Biochemist: The target is the N-terminal domain-containing protein of the EcoRII type II restriction endonuclease family from a Chloroflexota bacterium: MQDVSDWLDEHMATLKPLWATRLPCIGSDCPDADGLFVPRQVMLRVTPNLFWSGMVDPSERIEMTIDSHPHGQTIEAIRFNSERRGSNRDETRLRGFDADSVLGDPESTGAMVMFAFEPATWGGQASCRVWMCETAAEEDRAEDRIGPADPHFGGALWPNIFERLDWPPRSYE

The starting design is a 76-residue minibinder: SRPVTIDEIVKELKKDSDMSDEELYEIVGDVIAELLDTGFLKRDDEDMFSGATPEQIANYIKAVIEDKKDYREALQ

Where do they meet?

Structural biologist: Mostly along the binder's third helix. Its Y60 lies against target L44, P48 and W52, while binder loop residue F40 touches P48, W52, A120 and T121. Binder D67 and D70 pair with target R40, and binder E34 with R45. The helix's far end reaches target H152, F153 and W167. All structures and binding effects here are computed, not measured, and may be mistaken.

Biochemist: Taking that design as the reference, what does L24->Y + D30->E + D70->P do to the strength of the complex?

Structural biologist: It is predicted to weaken it greatly. Positions 24 and 30 make no steady contact before or after. P70 gives up the salt bridge to target R40, and the binder shifts. Proline may also distort helix 3, though the substitutions can't be separated.

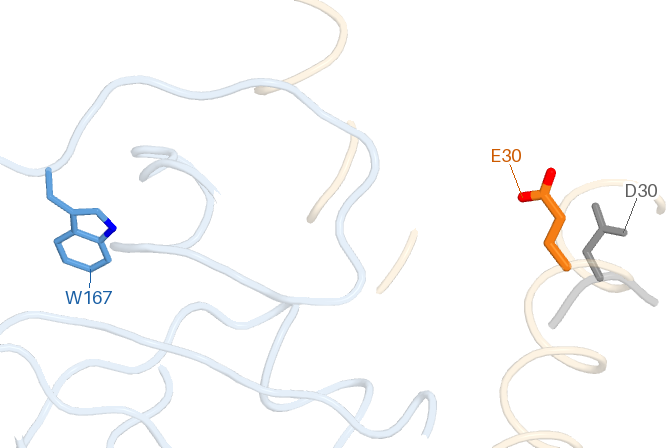
D30->E near target W167, with the old side chain gray, the new one orange and target residues blue. Here and below, any dashes link polar atoms that lie close in one sampled model; the text goes by what most predictions agree on, which may be fewer bonds.

Biochemist: Does F40->T + Y60->F impair binding?

Structural biologist: Yes, severely, in the prediction. The smaller T40 keeps target P48 and W52 but no longer reaches A120 or T121. F60 retains the ring contacts but lacks the hydroxyl that bonds to target L44's backbone. Either loss could matter.

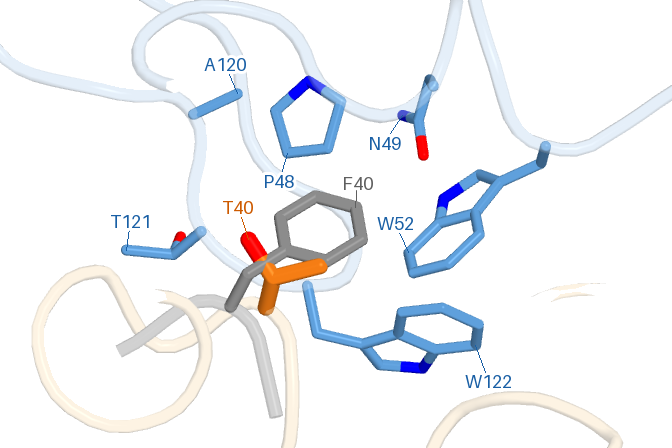
F40->T among target P48, W52, A120 and T121.

Biochemist: Is D30->A + E34->M + R43->Q expected to enhance or reduce affinity?

Structural biologist: Expected to enhance it, so this mutant becomes the reference. In helix 2, M34 lies against target R45 instead of forming a salt bridge, A30 grazes target P169, and binder L35 gains target P48. Position 43 stays out of contact. Perhaps shedding two acids lets this helix settle against nonpolar surface.

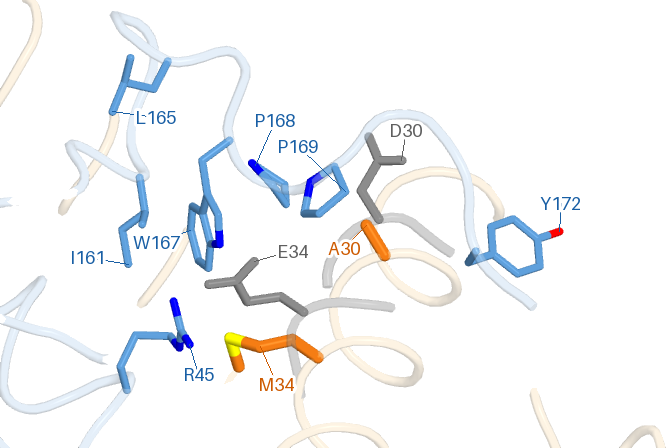
E34->M and D30->A with target R45, W167 and P169.

Biochemist: Is L35->V + K68->I a gain-of-affinity change?

Structural biologist: No, predicted affinity falls sharply, with no reliable pose. L35 had rested on target P48, and K68 had brushed W167 and P168. Both replacements are beta-branched, which helices tolerate less well, but that explanation is a guess.

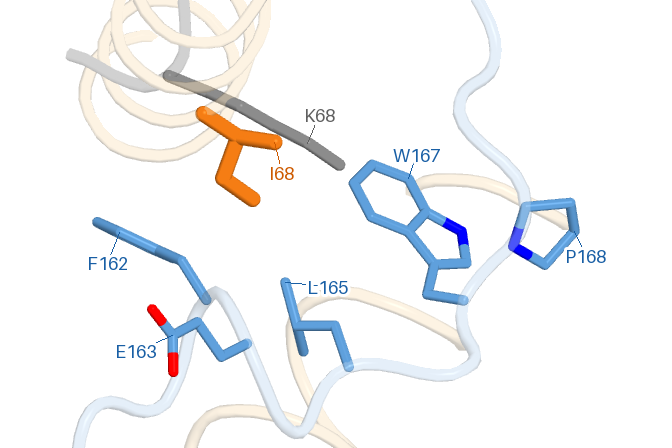
K68->I beside target F162, W167 and P168.

Biochemist: Does M34->E + Y60->F + K68->Y disrupt association?

Structural biologist: Yes, modelled association is badly disrupted. The mutant restores the acid at 34, removes Y60's hydroxyl and puts a ring near target W167. No dependable arrangement emerges, so new contacts can't be read.

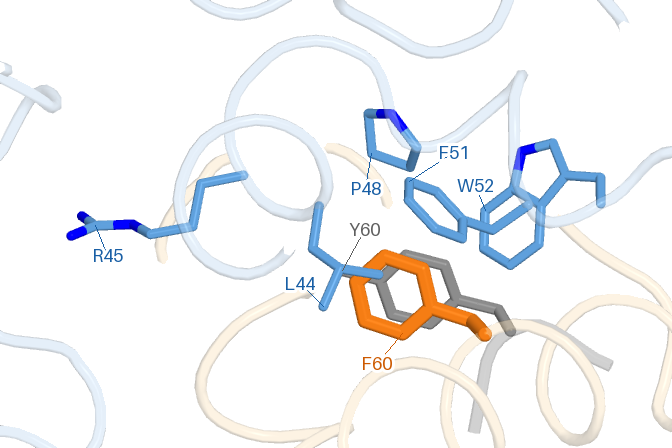
Y60->F with target L44, P48 and W52.

Biochemist: How does T38->Y + F40->M affect the complex's strength?

Structural biologist: Nothing notable is predicted, and the reference stays. Y38 leaves target P119 to lie on R45 and hydrogen-bond to it. M40 keeps target P48, W52 and T121 but loses N49 and A120, while binder M34 and L35 lose their contacts. Gains and losses may cancel.

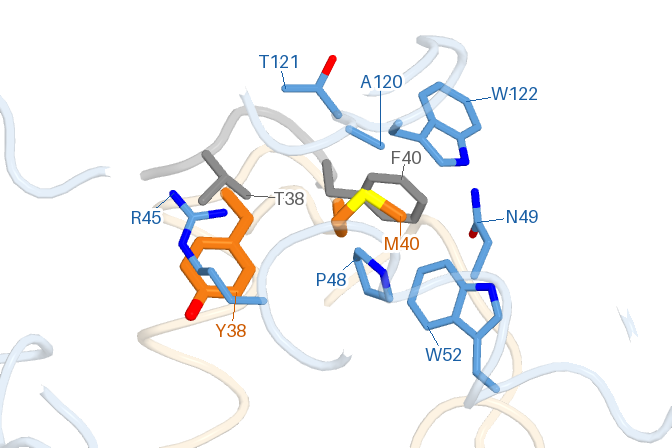
F40->M and T38->Y with target R45, P48 and W52.

Biochemist: Does A30->S + K68->L impair binding?

Structural biologist: Yes, predicted binding is much poorer. S30 now meets target L165, and L68 rests on F162 and W167, where lysine made only light contact. Binder F40 loses target N49 and binder D67 loses L44, but the contacts don't readily explain so large a drop.

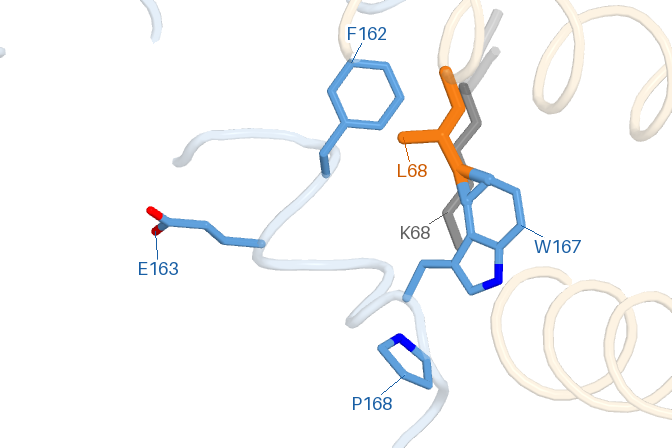
K68->L beside target F162 and W167.

Biochemist: Should Y60->F + K68->P + A74->E enhance or reduce affinity?

Structural biologist: It is expected to reduce it heavily, and the binder finds no convincing placement. Y60's hydroxyl goes, proline enters helix 3, and a charge replaces the alanine against target H152. Any could contribute.

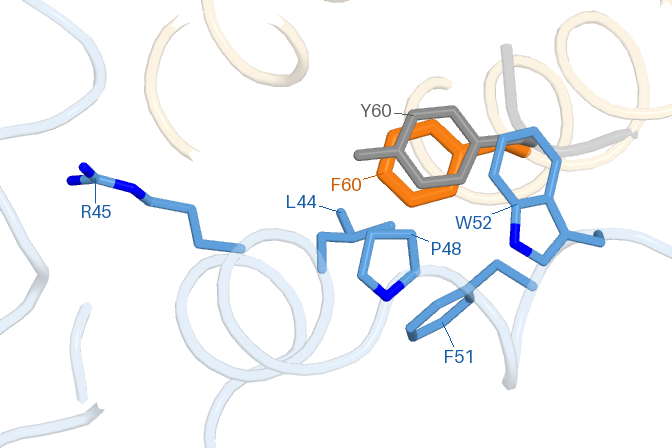
Y60->F amid target L44, F51 and W52.

Biochemist: Does F40->M + G51->V gain affinity?

Structural biologist: No, computed affinity declines. M40 keeps all of phenylalanine's partners, V51 makes fuller contact with target W122, and binder L41 gains target W52. Contacts don't account for this; the binder loop may prefer glycine's flexibility, or the ring at 40.

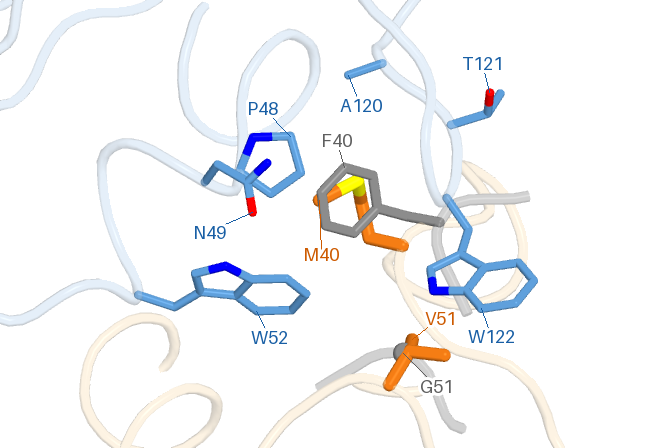
F40->M and G51->V with target P48, W52 and W122.

Biochemist: Does A30->V + F40->V disrupt association?

Structural biologist: Yes, strongly, by prediction. V30 only skims target L165 and W167. V40 holds P48 and W52 but loses N49, A120 and T121, and binder M34 and L35 disengage. Like threonine, valine seems too short to span this patch.

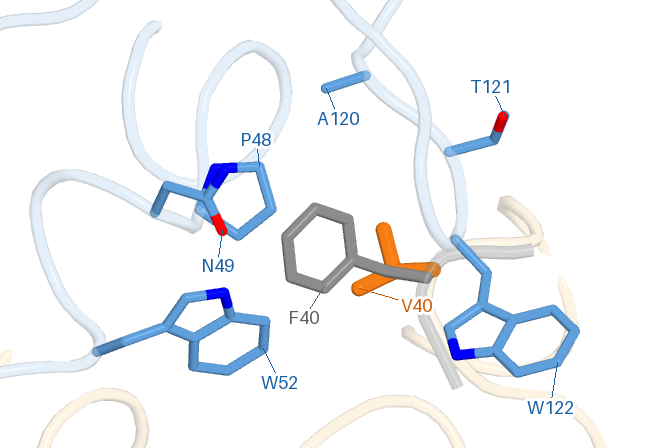
F40->V facing target P48, N49, A120 and T121.

Biochemist: What does M34->E + Y60->F do to the complex?

Structural biologist: It weakens it greatly in the model, even with K68 intact. E34 recovers its salt bridge to target R45, but F60 loses both the L44 hydrogen bond and contact with W52. That suggests the hydroxyl positions the ring, although the returning acid may share the cost.

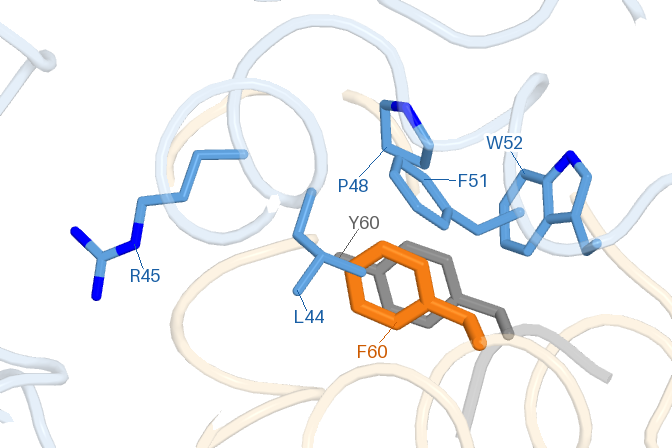
Y60->F next to target L44, R45 and W52.

Biochemist: Does F40->K + A63->Y + Y71->F impair binding?

Structural biologist: Yes, the predicted loss is large, with no trustworthy pose. A charge replaces the ring on target P48 and W52, a bulky tyrosine replaces the alanine against F51, and binder Y71, on target F153 and F162, loses its hydroxyl. The first two look like awkward fits.

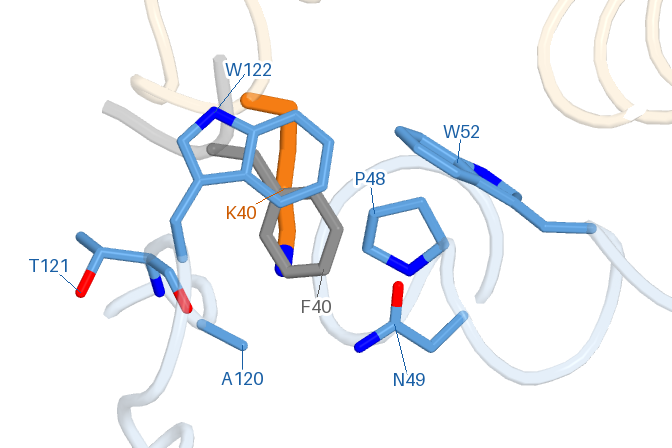
F40->K with target P48, W52 and T121.

Biochemist: Is I57->V + A63->I + K68->V expected to be enhancing or reducing?

Structural biologist: Expected to be strongly reducing. V57 loses a faint contact with target W52. I63 extends from target F51 to R40 and L44, and V68 adds F162. But binder N59 loses its hydrogen bond to target W52's backbone, so bulk at 63 may displace the helix.

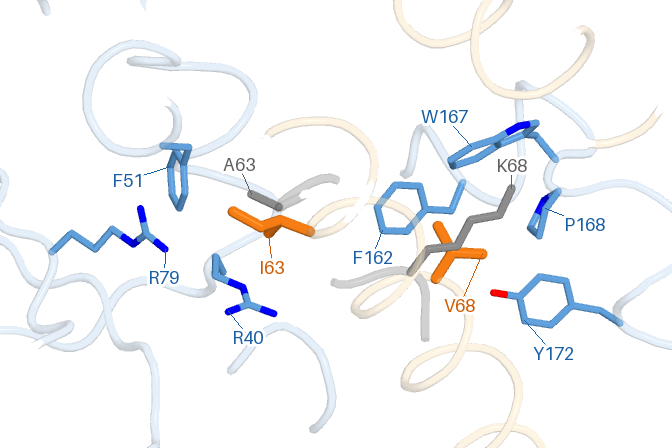
K68->V and A63->I with target R40, F51, F162 and W167.

Biochemist: Is D67->Y + K68->H a gain-of-affinity change?

Structural biologist: No, predicted affinity drops. Y67 keeps target Q41 and reaches F162, but abandons L44 and the R40 salt bridge. H68 sits on target W167. The aromatic contacts probably don't repay the lost charge pair.

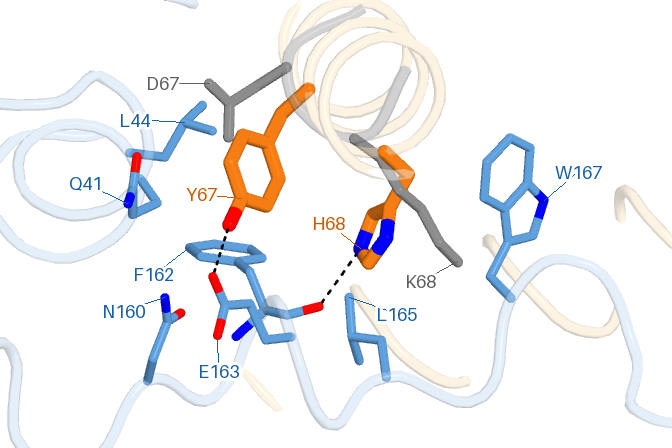
D67->Y and K68->H near target Q41, F162 and W167.

Biochemist: Does I9->V + A52->G disrupt association?

Structural biologist: No, association is predicted to improve, and this becomes the reference. Position 9 stays clear of the target. G52 touches target W52 less than alanine did, yet binder L41 and I57 now rest on that tryptophan and binder G51's backbone hydrogen-bonds to it. Some contacts go, including binder M34's with target R45. Removing the methyl may let the loop close around W52, though V9 could help indirectly.

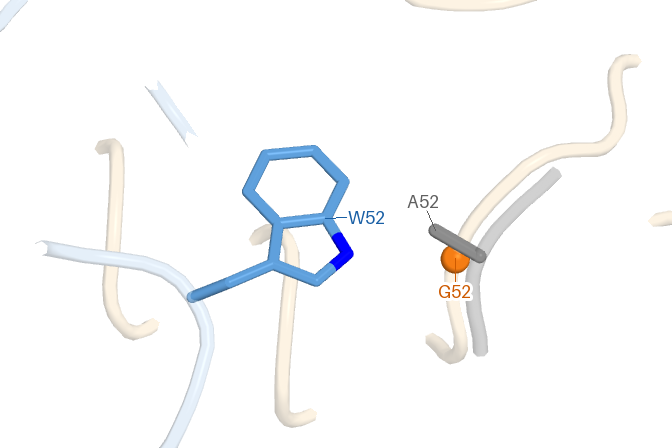
A52->G beside target W52.

Biochemist: What does T38->I + K68->L do to binding strength?

Structural biologist: The prediction is that it weakens it. I38 trades a glancing contact with target T121 for R45, and L68 adds F162 to W167. However, binder K42 leaves target W122 and binder G51 loses its new hydrogen bond, which may outweigh those additions.

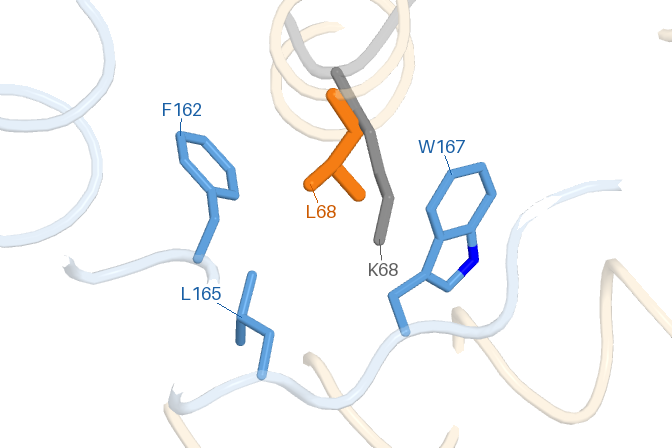
K68->L with target F162, L165 and W167.

Biochemist: Does L41->I + E46->D + A63->L impair binding?

Structural biologist: Yes, modelled binding suffers greatly. I41 loses target W52, and position 46 remains uninvolved. L63 spreads onto target R40 and L44, while hydrogen bonds from binder N59 and Y60 to the backbone of target W52 and F51 disappear. This resembles the displacement suspected with I63.

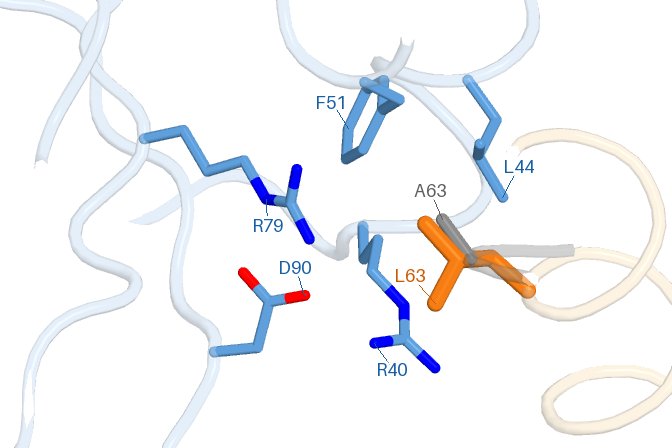
A63->L among target R40, L44 and F51.

Biochemist: Should F40->L + A63->T enhance or reduce affinity?

Structural biologist: A large reduction is expected. L40 retains only target P48 and T121, and binder G39 loses its backbone hydrogen bond to target W122. T63 adds target L44 and a hydrogen bond to R79, apparently without compensating.

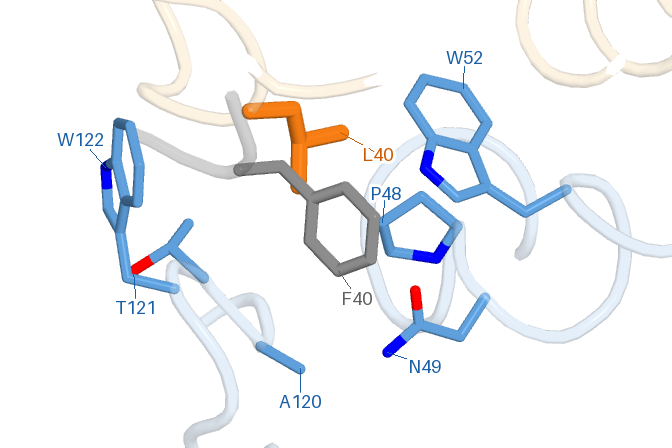
F40->L with target P48, W52, T121 and W122.

Biochemist: Which design is best overall?

Structural biologist: The one carrying I9->V + D30->A + E34->M + R43->Q + A52->G, predicted to bind far better than the start, with a confidently modelled interface: SRPVTIDEVVKELKKDSDMSDEELYEIVGAVIAMLLDTGFLKQDDEDMFSGGTPEQIANYIKAVIEDKKDYREALQ

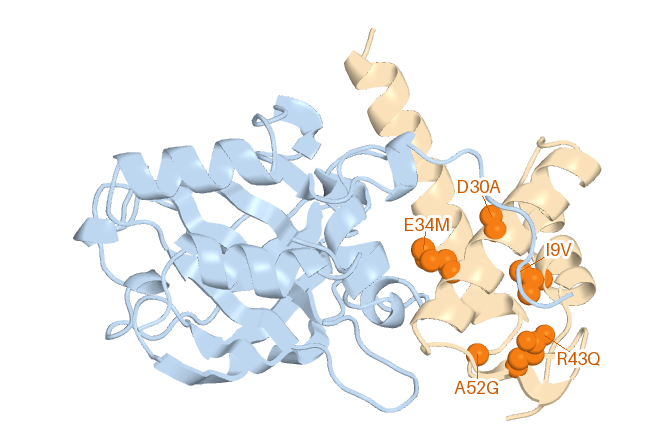
The final complex, with the target pale blue, the binder pale orange and side chains differing from the start as orange spheres.

Biochemist: So what does this target want from a binder?

Structural biologist: Substitutions always came in groups, so individual preferences are inferred. The predictions favor enclosing target W52 with binder F40, L41, I57 and Y60, alongside glycines at 51 and 52. Position 40 seems to want phenylalanine's reach; only methionine appeared in a mutant that held level. Position 60 favors tyrosine, whose hydroxyl bonds to target L44's backbone.

They also favor a small alanine at 63 against target F51, aspartates at 67 and 70 for target R40, and a nonpolar face on helix 2, where A30 and M34 finally meet target W167 and F162. Keep lysine at 68: every mutant replacing it fared worse, even with added hydrophobic contact. Avoid prolines in helix 3, short or charged residues at 40, and bulk at 63, where extra contacts can come with lost backbone hydrogen bonds.